# Reshaping an antibody against ribosomal protein uL16

A phenylalanine sits in a loop of the large ribosomal subunit protein uL16 from *Helicobacter hepaticus*, with charged side chains close by. This patch is the target for the antibody Fv followed here. None of these binders has been made or assayed, so every structure and binding effect is a prediction.

Target sequence: MLMPKRTKYRKQMKGRNRGKSFRGANLAFGDIGIKAIEHGRIDSRQIESARIAMTRHIKRAGKVWIRVFPDKPLTAKPLETRMGKGKGGVEKWVMNIKPGRLIYEMAGIDEALAREALALAQSKLPFKTKIITSESENEIY

Starting Fv: VH: QVQLQQWGAGLLKPSETLSLTCAVYGGSFSDVLWSWIRQPPGKGLEWIGEINDEGSTNYNPSLKSRVTMSVDTSKNQFSLKVSSVTAADTAVYFCARLDGENIDMIVWGKGTTVTVSS VL: QSVLTQPPSASGTPGQRVSISCSGSSSIIDLLWVWWYQQLPGTAPKLLIFQYNFRPSGVPDRFSGSKSGTSASLAISGLRSEDEADYYCAAKGISSPIMVFGTGTKVTVL

Backbone model:
Amino acid sequence: MLMPKRTKYRKQMKGRNRGKSFRGANLAFGDIGIKAIEHGRIDSRQIESARIAMTRHIKRAGKVWIRVFPDKPLTAKPLETRMGKGKGGVEKWVMNIKPGRLIYEMAGIDEALAREALALAQSKLPFKTKIITSESENEIY
Amino acid sequence: QVQLQQWGAGLLKPSETLSLTCAVYGGSFSDVLWSWIRQPPGKGLEWIGEINDEGSTNYNPSLKSRVTMSVDTSKNQFSLKVSSVTAADTAVYFCARLDGENIDMIVWGKGTTVTVSS
Amino acid sequence: QSVLTQPPSASGTPGQRVSISCSGSSSIIDLLWVWWYQQLPGTAPKLLIFQYNFRPSGVPDRFSGSKSGTSASLAISGLRSEDEADYYCAAKGISSPIMVFGTGTKVTVL
Repeated sequence: MLMPKRTKYRKQMKGRNRGKSFRGANLAFGDIGIKAIEHGRIDSRQIESARIAMTRHIKRAGKVWIRVFPDKPLTAKPLETRMGKGKGGVEKWVMNIKPGRLIYEMAGIDEALAREALALAQSKLPFKTKIITSESENEIY
Repeated sequence: QVQLQQWGAGLLKPSETLSLTCAVYGGSFSDVLWSWIRQPPGKGLEWIGEINDEGSTNYNPSLKSRVTMSVDTSKNQFSLKVSSVTAADTAVYFCARLDGENIDMIVWGKGTTVTVSS
Repeated sequence: QSVLTQPPSASGTPGQRVSISCSGSSSIIDLLWVWWYQQLPGTAPKLLIFQYNFRPSGVPDRFSGSKSGTSASLAISGLRSEDEADYYCAAKGISSPIMVFGTGTKVTVL
């Protein structure tokens, strides 16, 4: 830090890069990752399926960060729930995904191996994604 | 840094309704889950439930019939009600932001002691 | 139903390694998210481990987490007197959004 240590007073209060529109869009933990290029939804089962595919491929080498966390309910069967009680029941929780959202990050492995692992993860995800690196973050989707 | 301040009545009689409120300072109220956790004297932590900024809730099944959580987004507050309390509801109650993807988003309140008389 | 079991206690002398297990049913332990908390008497829990094996800034590197099979583990290497506390795992299951705290472990430094 070249400036005085207090130049970013609000850093501690806002998370990365000043608000939710920038949250989860840039690599924060790893040097390679996958980023959504369309709208979608993801649930815990899909998150784990993709993580297992990557982890199995890299055999415990490196680290994998999950950059999504389900925070919204998704109702499964409105008709059945209406017959029981009021508003429909929650089948599962999801995160709504916008283009530009990071889904996973990786570090500590060879880039070629990382790209193979991320490609396996992409096939498990219910929306299109693109692999990014620190050098390719500014590529057009 | 996000800070949580919590308050509510600390002494109740059996059958009354416990009511606690937690205010959020220094951060975004949206796109996260807000939680209540309790700890009876000498015992472990028990998750009560969580709520998002749209008011959608997820409750501990063992408490679901007696628990209601709500949000007031204009005040950045979320609240807990536990109906028909008994001595078993005596505990320290914590509000918290619990997050699975961003380590900087996890924060706990200081706790509120609630005692239900016998 | 949903229970994460921890040993009620663990102990060691300064400098030793202590490990704490966190075990549940297969539906619980197929968890994506595992947290570990340290709790000193009269205080709110403090996060030690995030996403089963990541440490927040300010947590000493002698604390480590892992997940193997259907269980998770917290290890404390180089045990120090200030590590005497209660330790809780917490997790969310894949098939249900319910969060569960472990039964808790009291660590004693002899």

The prefixes H: and L: mark the binder's heavy and light chains, and unprefixed residues belong to the target. Numbering runs sequentially along each chain and follows no antibody scheme.

The phenylalanine, Phe69, starts out against L:Trp33, L:Trp35, L:Lys92 and H:Glu101. The site also includes Arg23, Arg67, Arg101, Asp71 and Trp93. Each trial applies one or more swaps to the baseline, the best design so far.

## Trial 1: H:Ser56, H:Glu101 and L:Tyr52

Threonine in place of H:Ser56, alanine in place of H:Glu101 and phenylalanine in place of L:Tyr52 leave predicted affinity about level. Threonine rests on Pro73 as serine did. Alanine keeps the packing on Arg67, Val68 and Phe69 but gives up the salt bridges to Arg23, Arg67 and Arg101, while phenylalanine loses a faint contact with Arg51. A flat result can hide opposing effects. None of the swaps is kept.

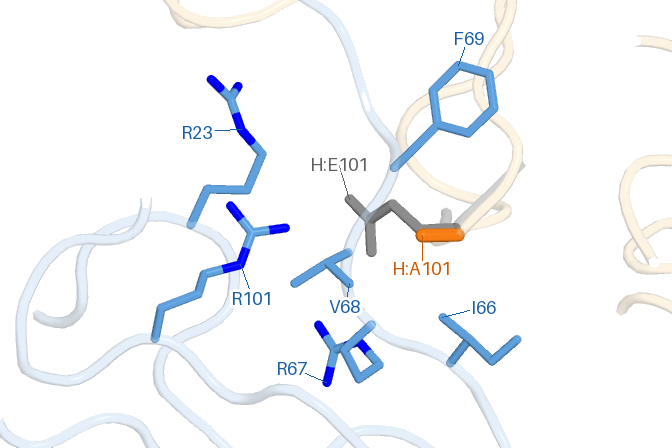
Alanine (orange) in place of H:Glu101 (gray), with target residues in blue, including Arg23, Arg67, Phe69 and Arg101. Only one of the repeated predictions is pictured each time, with dashes for its possible hydrogen bonds; a bond that most other predictions lack is treated as absent in the text.

## Trial 2: L:Asn53

With aspartate in place of L:Asn53, the modelled interaction gets weaker. This CDR-L2 asparagine has no lasting contact with the target, and aspartate only grazes Lys63. The binder shifts, and both H:Asp99 and H:Glu101 lose their salt bridges to Arg23, which may outweigh new contacts made by CDR-H1. The baseline stands.

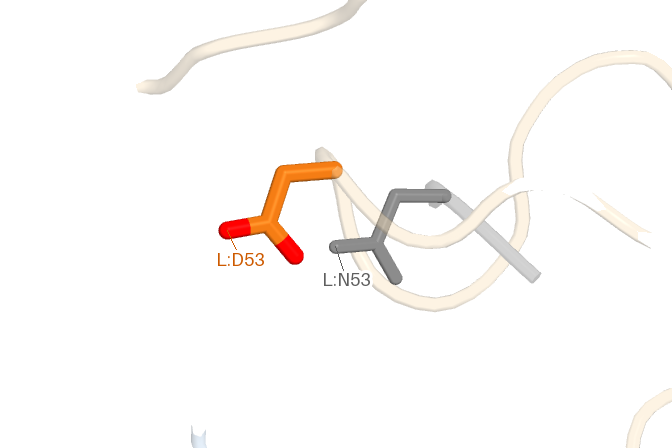
Aspartate in place of L:Asn53, with no target residue near enough to draw.

## Trial 3: H:Glu101

Alanine in place of H:Glu101, now on its own, raises predicted affinity. This CDR-H3 position again gives up its salt bridges to the arginines, while still lying against Arg67 and Val68. Elsewhere, H:Asn102 gains a hydrogen bond to Arg67 and H:Asp53 pairs with Lys72, although H:Asp99 parts from Arg23.

A carboxylate must shed water to enter an interface, and its salt bridges may not repay that cost here. The result also suggests that the other swaps in trial 1 together offset the benefit. H:Ala101 joins the baseline.

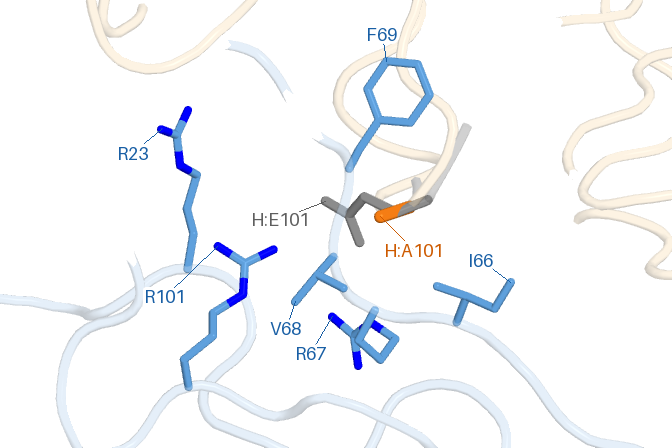
Alanine in place of H:Glu101, beside Arg23, Arg67, Val68, Phe69 and Arg101.

## Trial 4: H:Val32

Glutamate goes in place of H:Val32, and predicted affinity falls sharply. The CDR-H1 valine hydrogen-bonds to Asp71 through its backbone, whereas glutamate forms a salt bridge with Arg23. The pairing of H:Asp53 with Lys72 disappears, and H:Arg97 comes near the similarly charged Arg6. The new bridge seems to cost more than it brings, so valine stays.

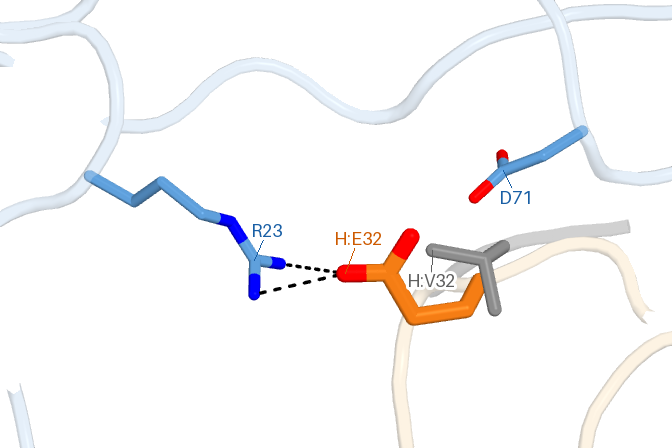
Glutamate in place of H:Val32, with Arg23 and Asp71.

## Trial 5: H:Asp99

Phenylalanine in place of H:Asp99 makes the Fv far less likely to bind, by the model. The baseline's aspartate, in CDR-H3, only brushes Phe69. An aromatic partner for that ring is chemically plausible, but the variant cannot be placed reliably on the target, so contacts cannot explain the loss. The swap is dropped.

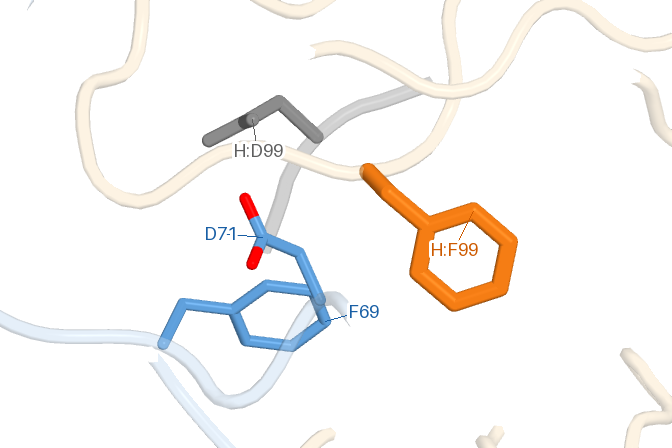
Phenylalanine in place of H:Asp99 near Phe69 and Asp71, with the old binder laid onto the new pose.

## Trial 6: H:Val32, H:Gly100 and L:Ile94

This trial puts serine in place of H:Val32, lysine in place of H:Gly100 and proline in place of L:Ile94. The modelled interaction weakens. In a shifted pose, lysine makes a salt bridge with Asp71, but serine lacks valine's backbone bond to that residue. Proline trades isoleucine's packing on the helix at Ser44, Arg45 and Glu48 for a backbone hydrogen bond to Ser44. No single swap can be blamed, and the baseline is unchanged.

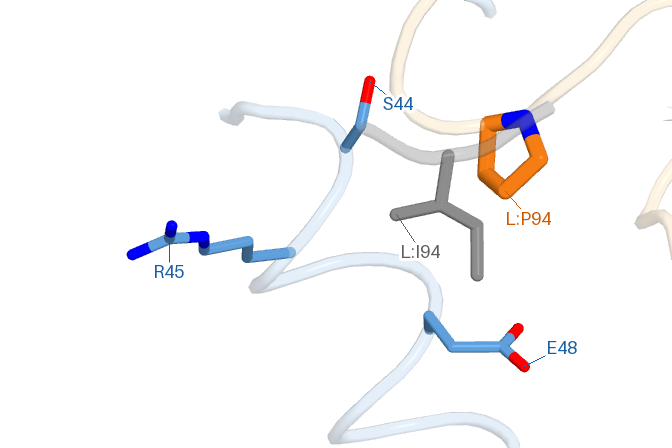
Proline in place of L:Ile94, beside Ser44, Arg45 and Glu48.

## Trial 7: L:Phe54

With asparagine in place of L:Phe54, predicted affinity hardly moves. The CDR-L2 ring lies against Phe29 and Trp65. Asparagine keeps the Trp65 contact and hydrogen-bonds to Lys63 as the binder repositions. Polar gains may roughly balance the lost contacts, and phenylalanine is retained.

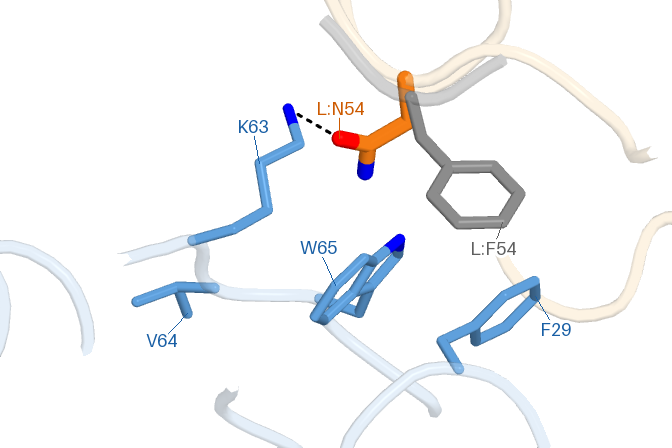
Asparagine in place of L:Phe54, with Phe29, Lys63, Val64 and Trp65.

## Trial 8: L:Trp33, L:Ser96 and L:Pro97

Tyrosine in place of L:Trp33, asparagine in place of L:Ser96 and methionine in place of L:Pro97 together strengthen the modelled interaction. In CDR-L1, tyrosine preserves the packing on Phe69 and Pro70, exchanges Ile47 for Ile66, and adds a hydrogen bond to the Val68 backbone. In CDR-L3, asparagine makes a backbone hydrogen bond to Trp93, where serine had no stable contact. Methionine keeps proline's contact with Trp93 and extends to Ser44 and Pro70.

Broader packing and added hydrogen bonds plausibly account for the gain, but the credit belongs to the group. All three swaps carry forward.

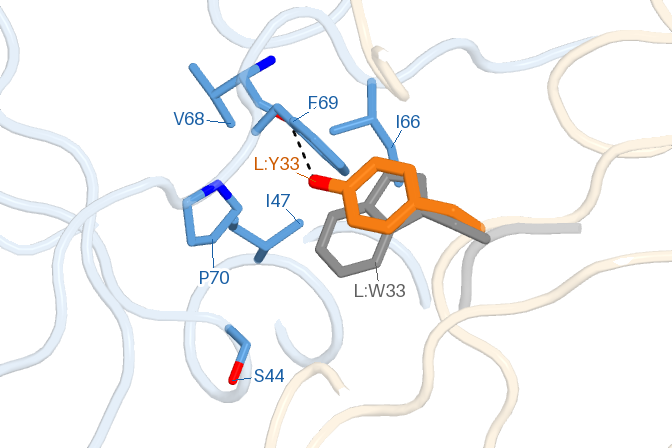
Tyrosine in place of L:Trp33, among Ile47, Ile66, Val68, Phe69 and Pro70.

## Trial 9: H:Ser56

Leucine in place of H:Ser56 lowers predicted affinity. Both side chains touch Pro73 from CDR-H2, so the extra hydrophobic bulk finds no new partner. Farther away, L:Phe54 moves off Phe29 and onto Val64, but the contacts offer no clear cause. Serine remains.

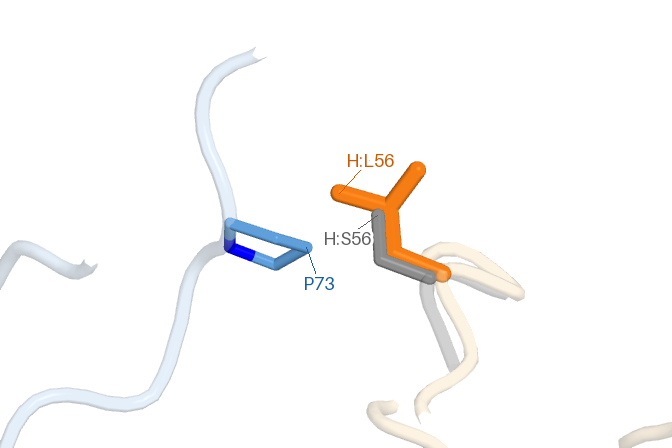
Leucine in place of H:Ser56, next to Pro73.

## Trial 10: L:Asn53

With alanine in place of L:Asn53, the design is less likely to bind, by the model. Asparagine now skims Lys63 and Trp65, while alanine skims only Lys63. Elsewhere, L:Trp35 leaves Phe69 and L:Ile94 leaves Glu48. Since aspartate also fared poorly here, asparagine may help shape CDR-L2 despite its slight contact with the target. It stays in the baseline.

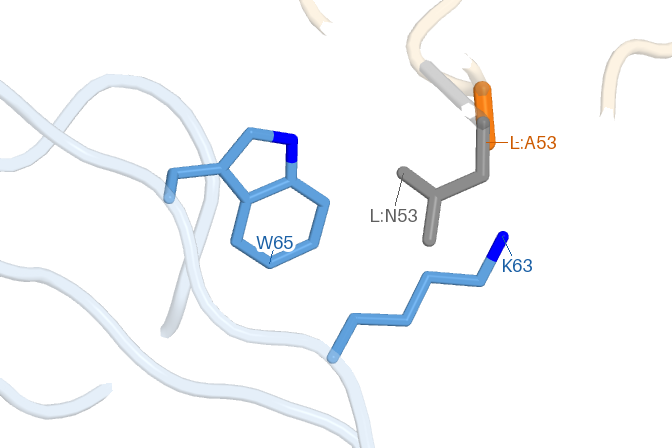
Alanine in place of L:Asn53, with Lys63 and Trp65.

## Trial 11: L:Met97

Glycine goes in place of L:Met97, and the modelled interaction gets weaker. Removing the side chain erases its packing on Ser44, Pro70 and Trp93, and may also loosen CDR-L3. This supports a role for methionine, which is kept, though it does not show that methionine alone produced the gain in trial 8.

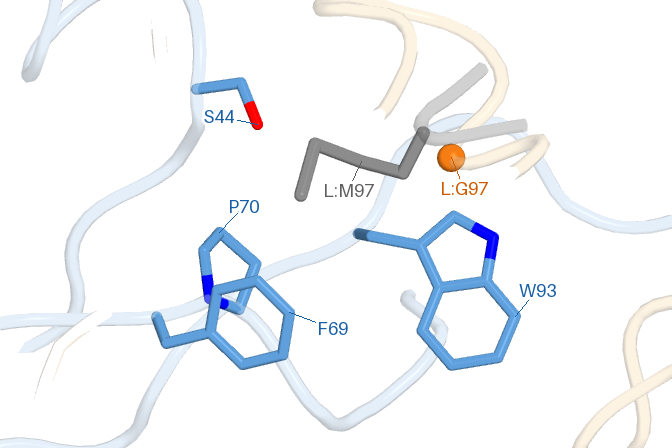
Glycine in place of L:Met97, with Ser44, Phe69, Pro70 and Trp93.

## Trial 12: H:Gly100

With lysine in place of H:Gly100 as the only swap, predicted affinity rises slightly. Glycine scarcely reaches Ile66 and Phe69. Lysine lies against Phe69, forms a salt bridge with Asp71 and makes a backbone hydrogen bond to Arg101. Its hydrocarbon stem and charged tip appear to suit a ring beside an acid.

The pose shifts, costing H:Glu54 its bridge to Lys72 and H:Ser56 its contact with Pro73, which may explain the small margin. The decline in trial 6 probably involved the accompanying swaps, although the baseline differed then. H:Lys100 is adopted.

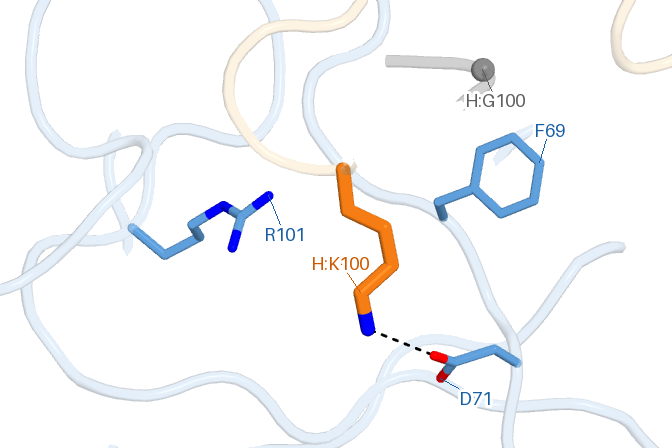
Lysine in place of H:Gly100 near Phe69, Asp71 and Arg101, with the old binder laid onto the new pose.

## Trial 13: L:Lys92

Tyrosine in place of L:Lys92 weakens the modelled interaction. Either residue meets Phe69 from CDR-L3, so the ring adds no partner. Meanwhile, H:Lys100 loses its bond to Arg101, H:Ala101 leaves Arg23 and H:Ile103 leaves Phe29. The bulkier side chain may disturb the seating of CDR-H3, and lysine is retained.

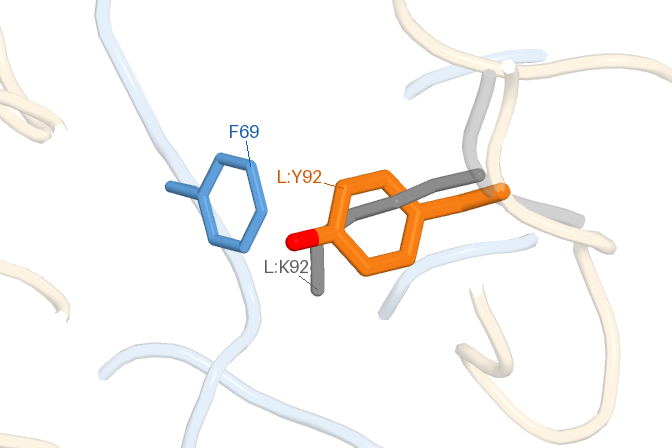
Tyrosine in place of L:Lys92, against Phe69.

## Trial 14: L:Phe50

With valine in place of L:Phe50, predicted affinity falls. This framework phenylalanine rests on Phe29, which valine seems too short to reach. L:Phe54 picks up Phe29 but lets go of Lys63 and Val64, and H:Lys100 loses its bond to Arg101. The baseline holds.

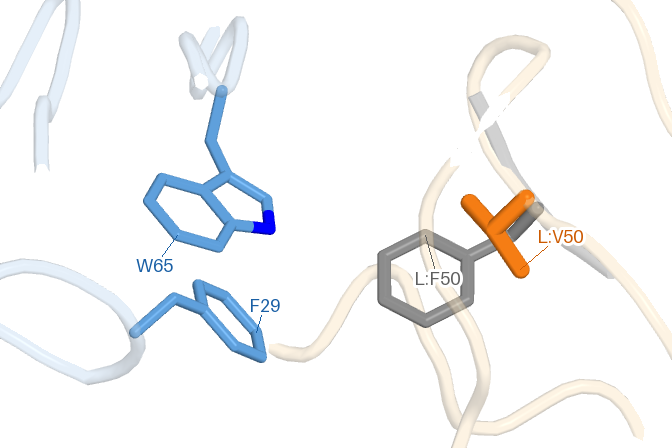
Valine in place of L:Phe50, with Phe29 and Trp65.

## The resulting design

The best design is the baseline set in trial 12, carrying H:Lys100, H:Ala101, L:Tyr33, L:Asn96 and L:Met97. Its predicted affinity is far above that of the starting Fv, and its interface is modelled with confidence.

Final Fv: VH: QVQLQQWGAGLLKPSETLSLTCAVYGGSFSDVLWSWIRQPPGKGLEWIGEINDEGSTNYNPSLKSRVTMSVDTSKNQFSLKVSSVTAADTAVYFCARLDKANIDMIVWGKGTTVTVSS VL: QSVLTQPPSASGTPGQRVSISCSGSSSIIDLLYVWWYQQLPGTAPKLLIFQYNFRPSGVPDRFSGSKSGTSASLAISGLRSEDEADYYCAAKGISNMIMVFGTGTKVTVL

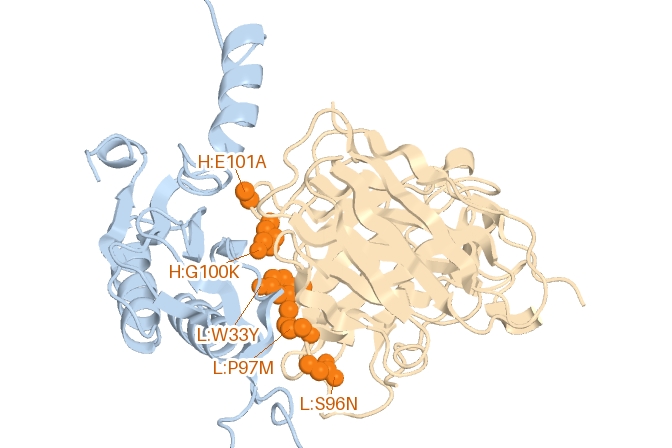
The whole final complex, with the target pale blue, the binder pale orange and the side chains that differ from the start as orange spheres.

## What this target wants from a binder

The predictions favor surrounding Phe69 with aromatic and aliphatic surfaces, supplied by L:Tyr33, L:Trp35, H:Leu33, H:Leu98 and L:Lys92. In CDR-H3, they prefer small, neutral H:Ala101 to glutamate and, by a slight margin, long, positive H:Lys100 reaching Asp71.

On the light chain, they favor L:Tyr33, L:Asn96 and L:Met97 as a set: a ring that also bonds to the target's backbone, a backbone bond to Trp93, and a flexible hydrophobic side chain spanning Pro70 and Trp93. They also favor keeping the ring of L:Phe50 on Phe29, along with L:Asn53, H:Val32, H:Ser56 and H:Asp99. L:Phe54 is more tolerant, accepting asparagine.

The changes to avoid, by these predictions, are extra bulk at H:Ser56, aromatic rings at H:Asp99 or L:Lys92, acids at H:Val32 or L:Asn53, and trimming L:Met97 or L:Phe50. Although the site is rich in arginine, an added salt bridge does not reliably raise predicted affinity, so each swap is best judged by what happens across the whole interface.